A tryptophan in a loop, flanked by helices bearing both oily and charged side chains, marked the site on the target, a DUF930 domain-containing protein from Microbulbifer. Its partner was a helical minibinder of 64 residues. Every structure and every verdict on binding here came from computation, not measurement.

Target sequence: MLHAPTAVVRFSLPLLAVLALSAWTRAADETVGEPQLSAAQTKVVEEQIAGLKSAEGRQLASKWSNAKKVAEVMCQPLALETLRARVPGTDRVFLGTEDQGTLTLSSNRLLSGRGELRLGNDWREFLFDCHLDPDTGKATAFRVTFEER

Starting binder sequence: MNEEIEELAEKYERRLKSLKDSISPKLYRDLENAFRKELKKGIISREVYLLLVEALVKAELRSQ

The predicted pose of the binder on its target:
């Protein structure tokens, strides 16, 4: 009698706790999946989105992840400048591809990912790191590594 | 196709053409194919419309 009731209670409680922790961990990961932006970074992003011409465009951009907002608003100007210097004749730069997981905001100081540039009729993929200043809401450095075509 | 769909098709075709040099070739092809497929059915879905809106937003942000 002592062995059966005690053993069942002990094993049942640990199994339930493990399942609850697993569900909680997955929910927490989804909830905290991205770093928060600083007040200055949020202001820069929100001002740019608010300046978009159409209400539906503003609604769409407001639902972007923080990584995508940082890429499109903060990193893009420095990326274009950097890649034009590295690859003369670059006329377009895109941060993130159509594939999922091509942008990663690891902190409010660093966005990393995959991008593409256009040179005339040619497209060239690259990897990048975009360094961010949380105090100004600006990108401060853009590092590029080119991949084999 | 009724007059409403025809007007939407003309508006979106102009927008699509304006994006040719502002988005990746893969995205342009996929968007054009989706638009043409739905236009043949006499409809423009919310999904195709939102893809156009996103492409226009990206182009607008890049023109800073």

Each mutant was built on and compared with the incumbent, the best design up to that point.

K58R, in the binder's third helix, gave a predicted loss. Arginine kept the positive charge on a broader, flatter tip, but neither version could be placed reliably on the target, so no contact explained the difference. The starting design remained the incumbent.

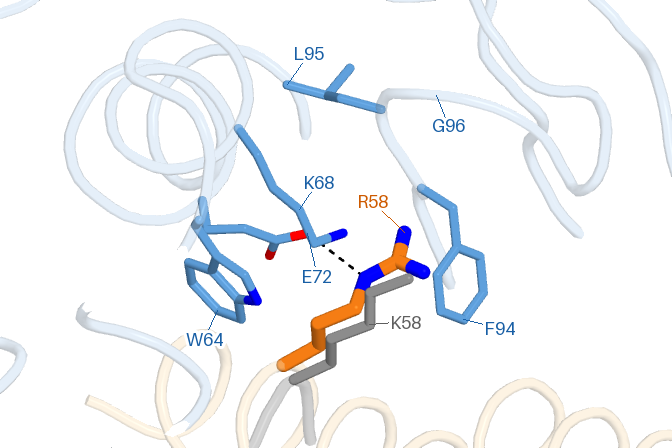
Binder mutation K58R, with the old side chain gray, the new one orange, and target residues including K68, E72 and F94 blue. In every panel, a dashed line is a polar contact in that particular model; the text goes by what most predictions agree on, which may be fewer bonds.

S22L in a loop, with A59V and R62A in the third helix, produced a predicted gain. The binder now had a defined position: its L22 grazed target R92, F94 and R118, its A62 brushed target Q76 and F94, and its V59 found no lasting partner. All three side chains had become more hydrophobic, but their contributions could not be separated. This mutant became the incumbent.

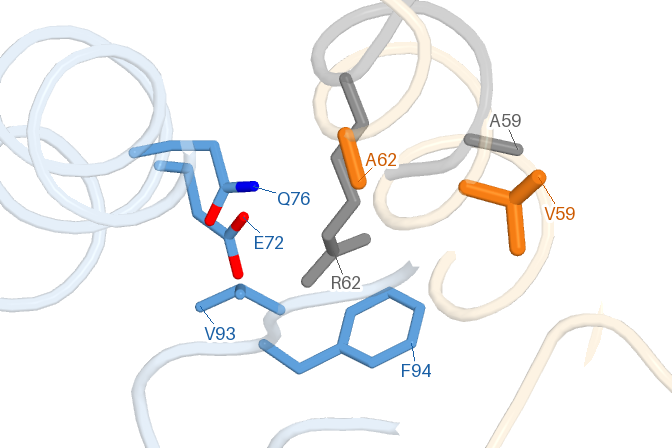
Binder mutations R62A and A59V with target E72, Q76, V93 and F94.

With E54N, in the third helix, computed binding went down sharply. The binder's glutamate had rested against target L60 and K68, forming a salt bridge with the lysine, whereas the mutant had no dependable placement. Asparagine is both shorter and neutral, so lost reach, lost charge or both could have been responsible.

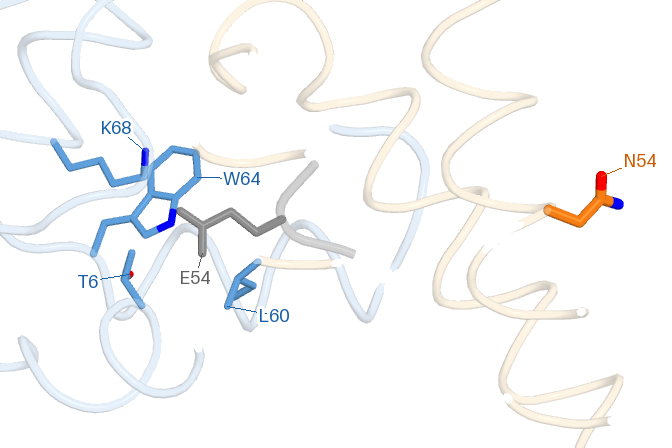
Binder mutation E54N, laid onto the earlier pose, with target L60, W64 and K68.

E54Q also brought a large predicted loss. Glutamine has nearly the shape of glutamate and can form hydrogen bonds, yet the binder again lacked a settled position. The comparison suggested that filling the space beside target L60 was not enough, and that the negative charge facing target K68 mattered.

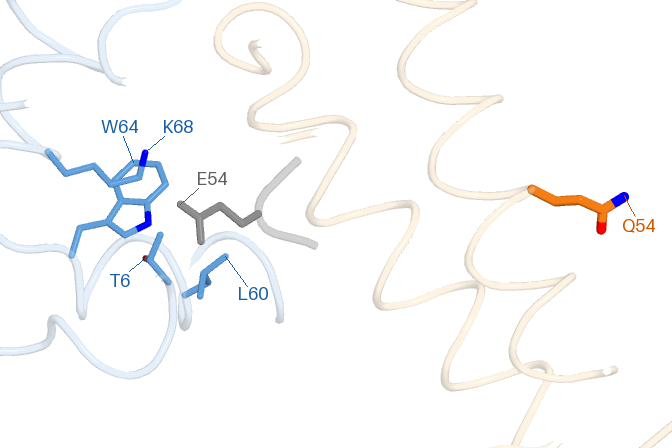
Binder mutation E54Q, overlaid on the earlier pose, beside target L60, W64 and K68.

A mutant combining D30S in the second helix with Y49D and E60F in the third underperformed badly in silico. Binder D30 had made no consistent contact, but binder Y49 had lain against target E56 and hydrogen-bonded to it. Binder E60 had leaned on target L52 and K53, with a hydrogen bond to the latter's backbone. The mutant's placement was uncertain. Aspartate may have repelled target E56, and a phenylalanine side chain could not have kept the backbone bond, though neither effect was isolated.

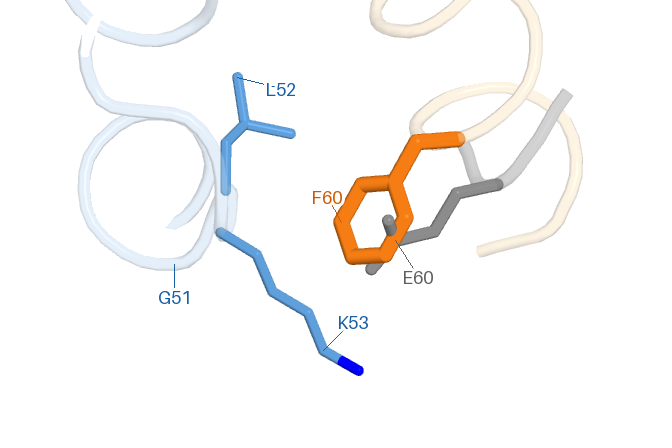
Binder mutation E60F with target G51, L52 and K53.

Together, V53K and E60H in the third helix sent computed binding steeply down. Binder V53 had nestled against target E56 and L60, while binder E60 had held the backbone of target K53. No credible complex emerged afterward. Lysine might seem a good partner for a nearby glutamate, but it may have disrupted close nonpolar packing. The histidine could equally have been responsible.

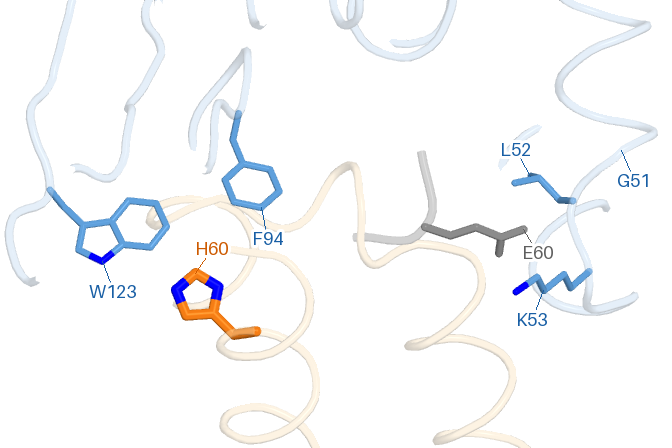
Binder mutation E60H, laid onto the earlier pose, with target residues including G51, L52 and K53.

The loop mutations L22Y and Q64Y led to a large predicted loss. Binder L22 had only skimmed target R92, F94 and R118, and the binder's terminal Q64 had just reached target Q48. Such light contacts did not guarantee room for aromatic rings, but with the mutant's position unresolved, crowding remained a guess.

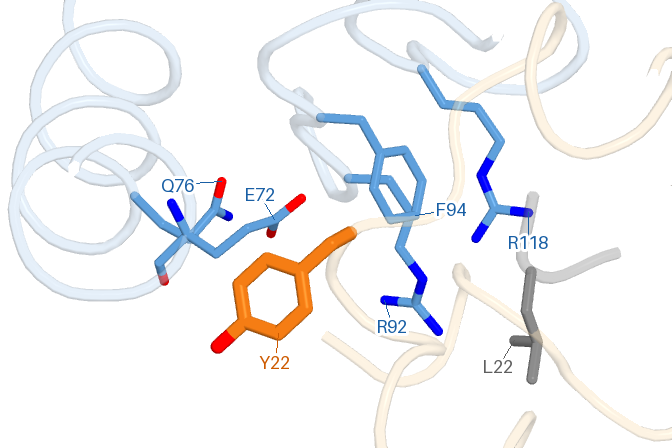
Binder mutation L22Y, superimposed on the earlier pose, near target R92, F94 and R118.

E54W underperformed in silico by a wide margin, and the binder no longer docked in a definite way. Tryptophan offered ample nonpolar surface to target L60 but no charge to pair with target K68. Its bulk apparently could not stand in for the salt bridge, and may have been hard to accommodate.

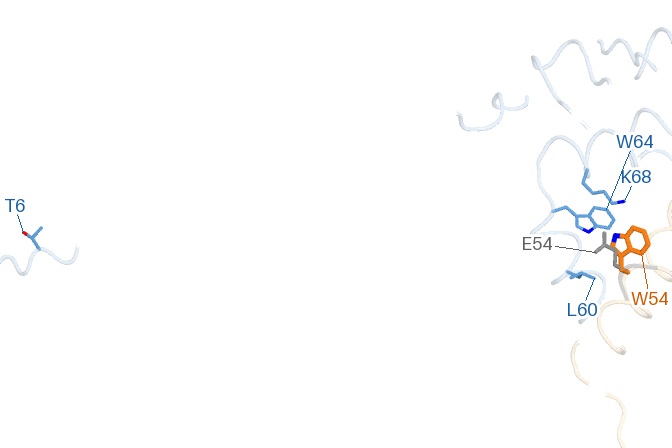
Binder mutation E54W with target L60, W64 and K68.

S24D, in the same loop as binder L22, gave a predicted loss. The serine had sat against target W123, and the aspartate mutant could not be positioned with confidence. A carboxylate is costly to shield from water and probably suited that aromatic surface poorly, especially with target E98 and E116 in the neighborhood.

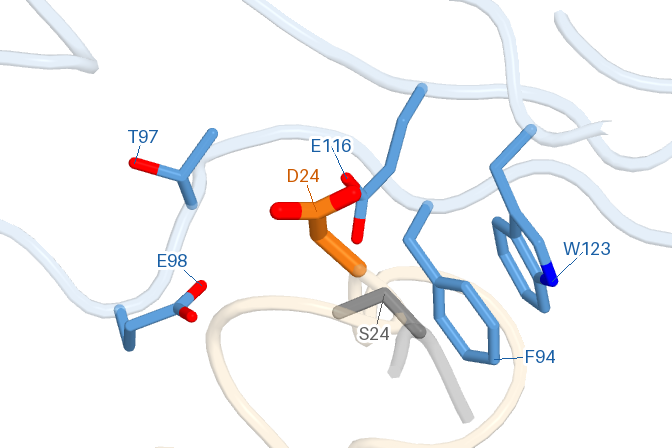
Binder mutation S24D, laid onto the earlier pose, with target F94, E98, E116 and W123.

S63D, at the end of the third helix, outperformed the incumbent in silico and replaced it. Where serine had lacked a regular partner, aspartate formed a salt bridge with target R92. Because the mutation came alone, that new pairing was the likely source of the predicted gain. The same substitution had thus fared differently beside a tryptophan and beside an arginine.

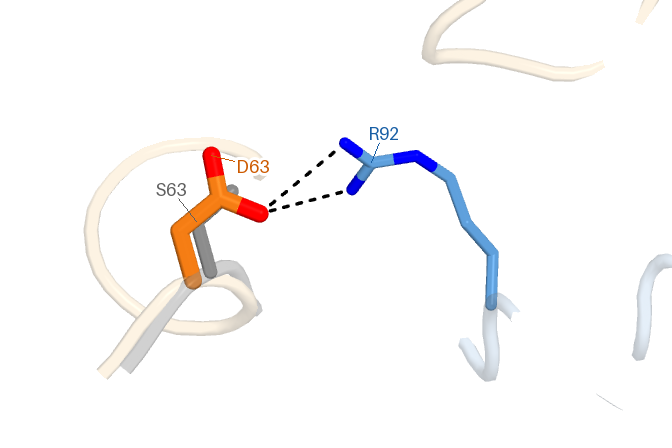
Binder mutation S63D with target R92.

E54D drove computed binding far down. The incumbent's glutamate had still touched target L60 and paired with target K68, but the mutant's position was unclear. Aspartate keeps the charge on a side chain one carbon shorter. Read alongside E54Q, this suggested that the position needed both the charge and the reach of glutamate.

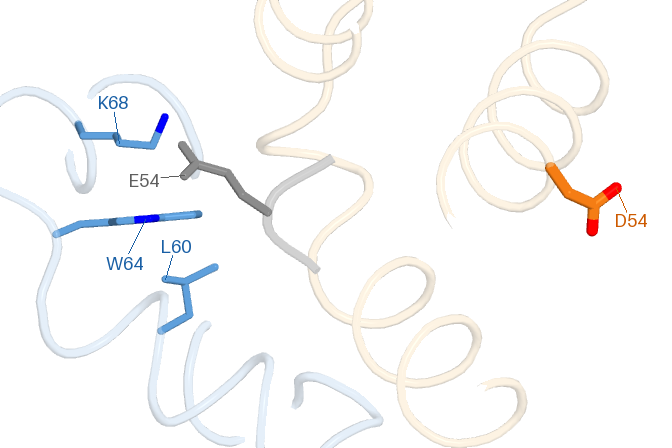
Binder mutation E54D, overlaid on the earlier pose, with target L60, W64 and K68.

With S24P in the loop and L61F in the third helix, computed binding went up, and the mutant took over as incumbent. The binder shifted on the target. Proline kept serine's contact with target W123 and added target F94 and E116, while phenylalanine kept leucine's contacts with target L52 and W64 and extended to target E72 and V73. Proline may have stiffened the loop, and the aromatic ring may have filled a largely nonpolar patch more fully, but neither could be credited alone.

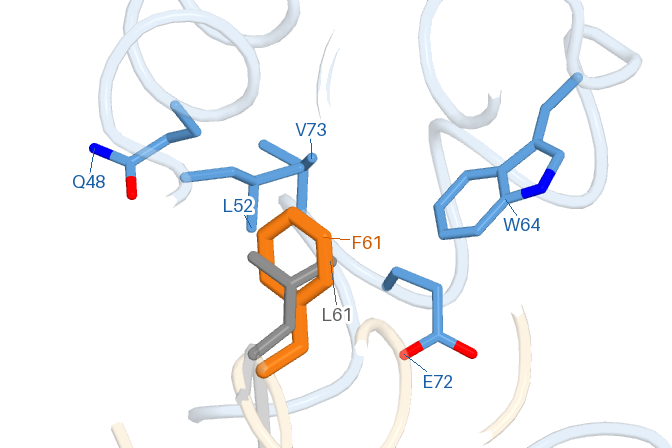
Binder mutation L61F, with the old binder laid onto the new pose, among target L52, W64, E72 and V73.

Q64R, at the binder's terminus, caused a large predicted loss. Glutamine had scarcely met target Q48, whereas arginine hydrogen-bonded to it and to the backbone of target G51. However, the binder moved. Its D21 lost a backbone hydrogen bond to target R118, and its L22 lost both a backbone bond and packing with target R92. Binder K17 engaged target R92 and F94 instead, and binder E13 came near the like-charged target E98. The new local bonds were apparently outweighed by these changes elsewhere.

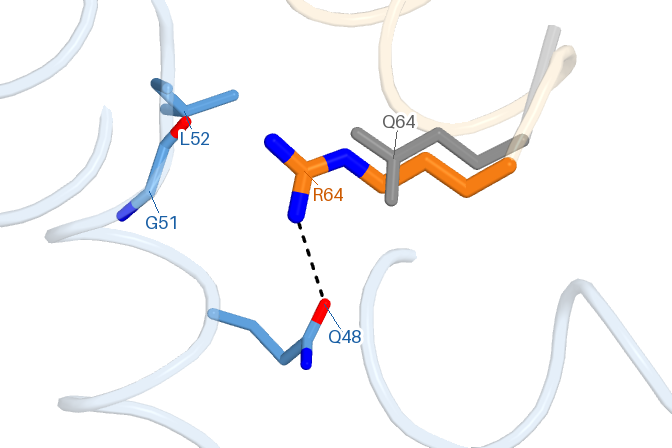
Binder mutation Q64R with target Q48, G51 and L52.

V53I, in the third helix, heavily underperformed in silico. Isoleucine touched target E56 and L60 just as valine had, but the binder again changed position, giving up the same contacts of its D21 and L22. Binder R14 gained a salt bridge with target E116, and binder K17 met target R92 and F94, seemingly without compensating. One extra carbon at a snug spot may have been enough to dislodge the loop.

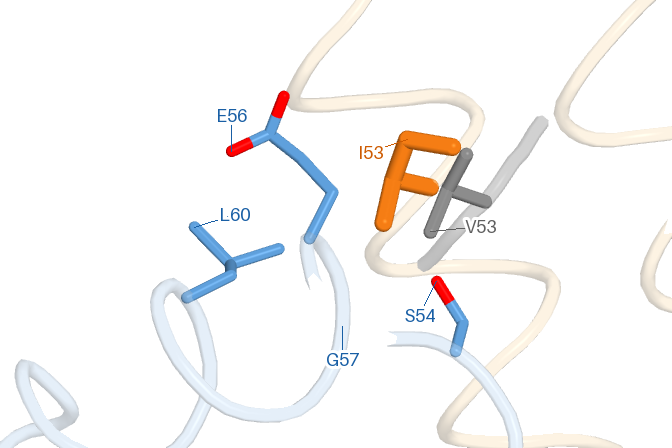
Binder mutation V53I with target E56, G57 and L60.

Combining L50T in the third helix with E54N and Q64R yielded a severe predicted loss and no reliable complex. Binder L50 had only brushed target L60. The other two mutations had each done badly alone, with E54N removing the charge that faced target K68, so little could be learned about the threonine.

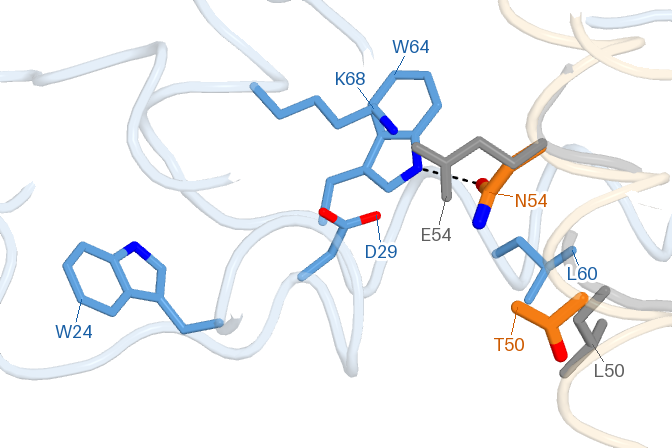
Binder mutations E54N and L50T with target residues including L60, W64 and K68.

With L22K in the loop, K41R in the second helix and E54L in the third, computed binding went down steeply, and the binder's placement became doubtful. Binder L22 had lain against target R92 and bonded to it through the backbone, so a lysine there may have been repelled. Binder K41 had lacked a consistent partner. Leucine at binder position 54 could not keep the salt bridge with target K68, a likely though unisolated cause.

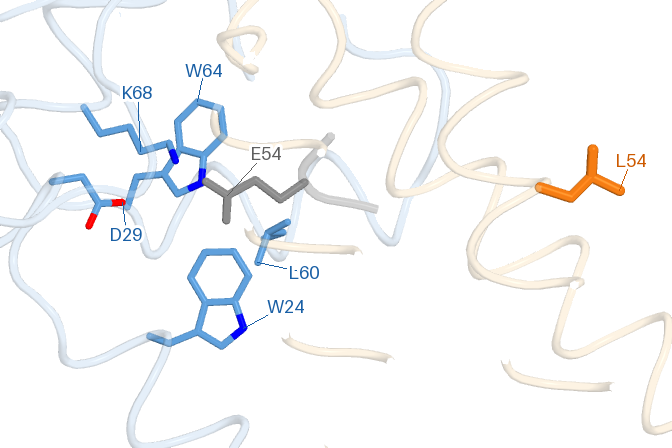
Binder mutation E54L, laid onto the earlier pose, with target residues including L60, W64 and K68.

The best design overall carried S22L, S24P, A59V, L61F, R62A and S63D. It far outperformed the start in silico, and its interface was predicted with confidence.

Final binder sequence: MNEEIEELAEKYERRLKSLKDLIPPKLYRDLENAFRKELKKGIISREVYLLLVEALVKVEFADQ

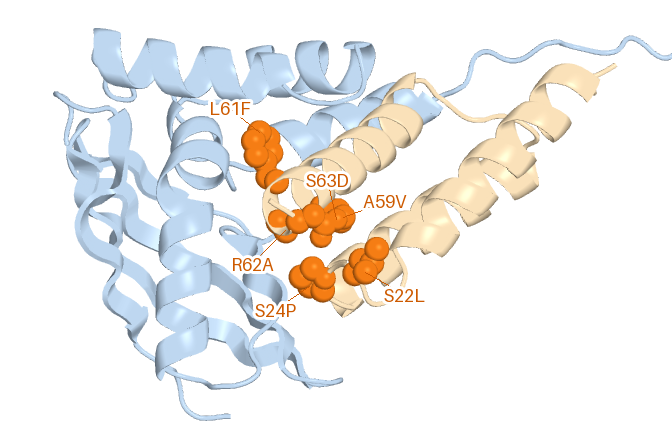
The final complex, with the target pale blue, the binder pale orange, and side chains that differ from the start as orange spheres.

The predictions favored a binder whose third helix presented closely fitted nonpolar side chains: V53 against target E56 and L60, and V57 and F61 against target L52 and W64. Charged residues bordered them, with binder E54, K58 and D63 pairing with target K68, E72 and R92, respectively. Binder Y49 and E60 added hydrogen bonds to target E56 and the backbone of target K53. The evidence was strongest for glutamate at binder position 54, where no replacement tried was tolerated.

They also favored a second foothold around the binder's loop, where D21 and L22 made backbone bonds to target R118 and R92, and the nonpolar I23, P24 and P25 covered target F94 and W123. They disfavored aspartate at binder position 24, larger side chains at 53, arginine at 58 or 64, and new contacts that came at the expense of that loop's hold.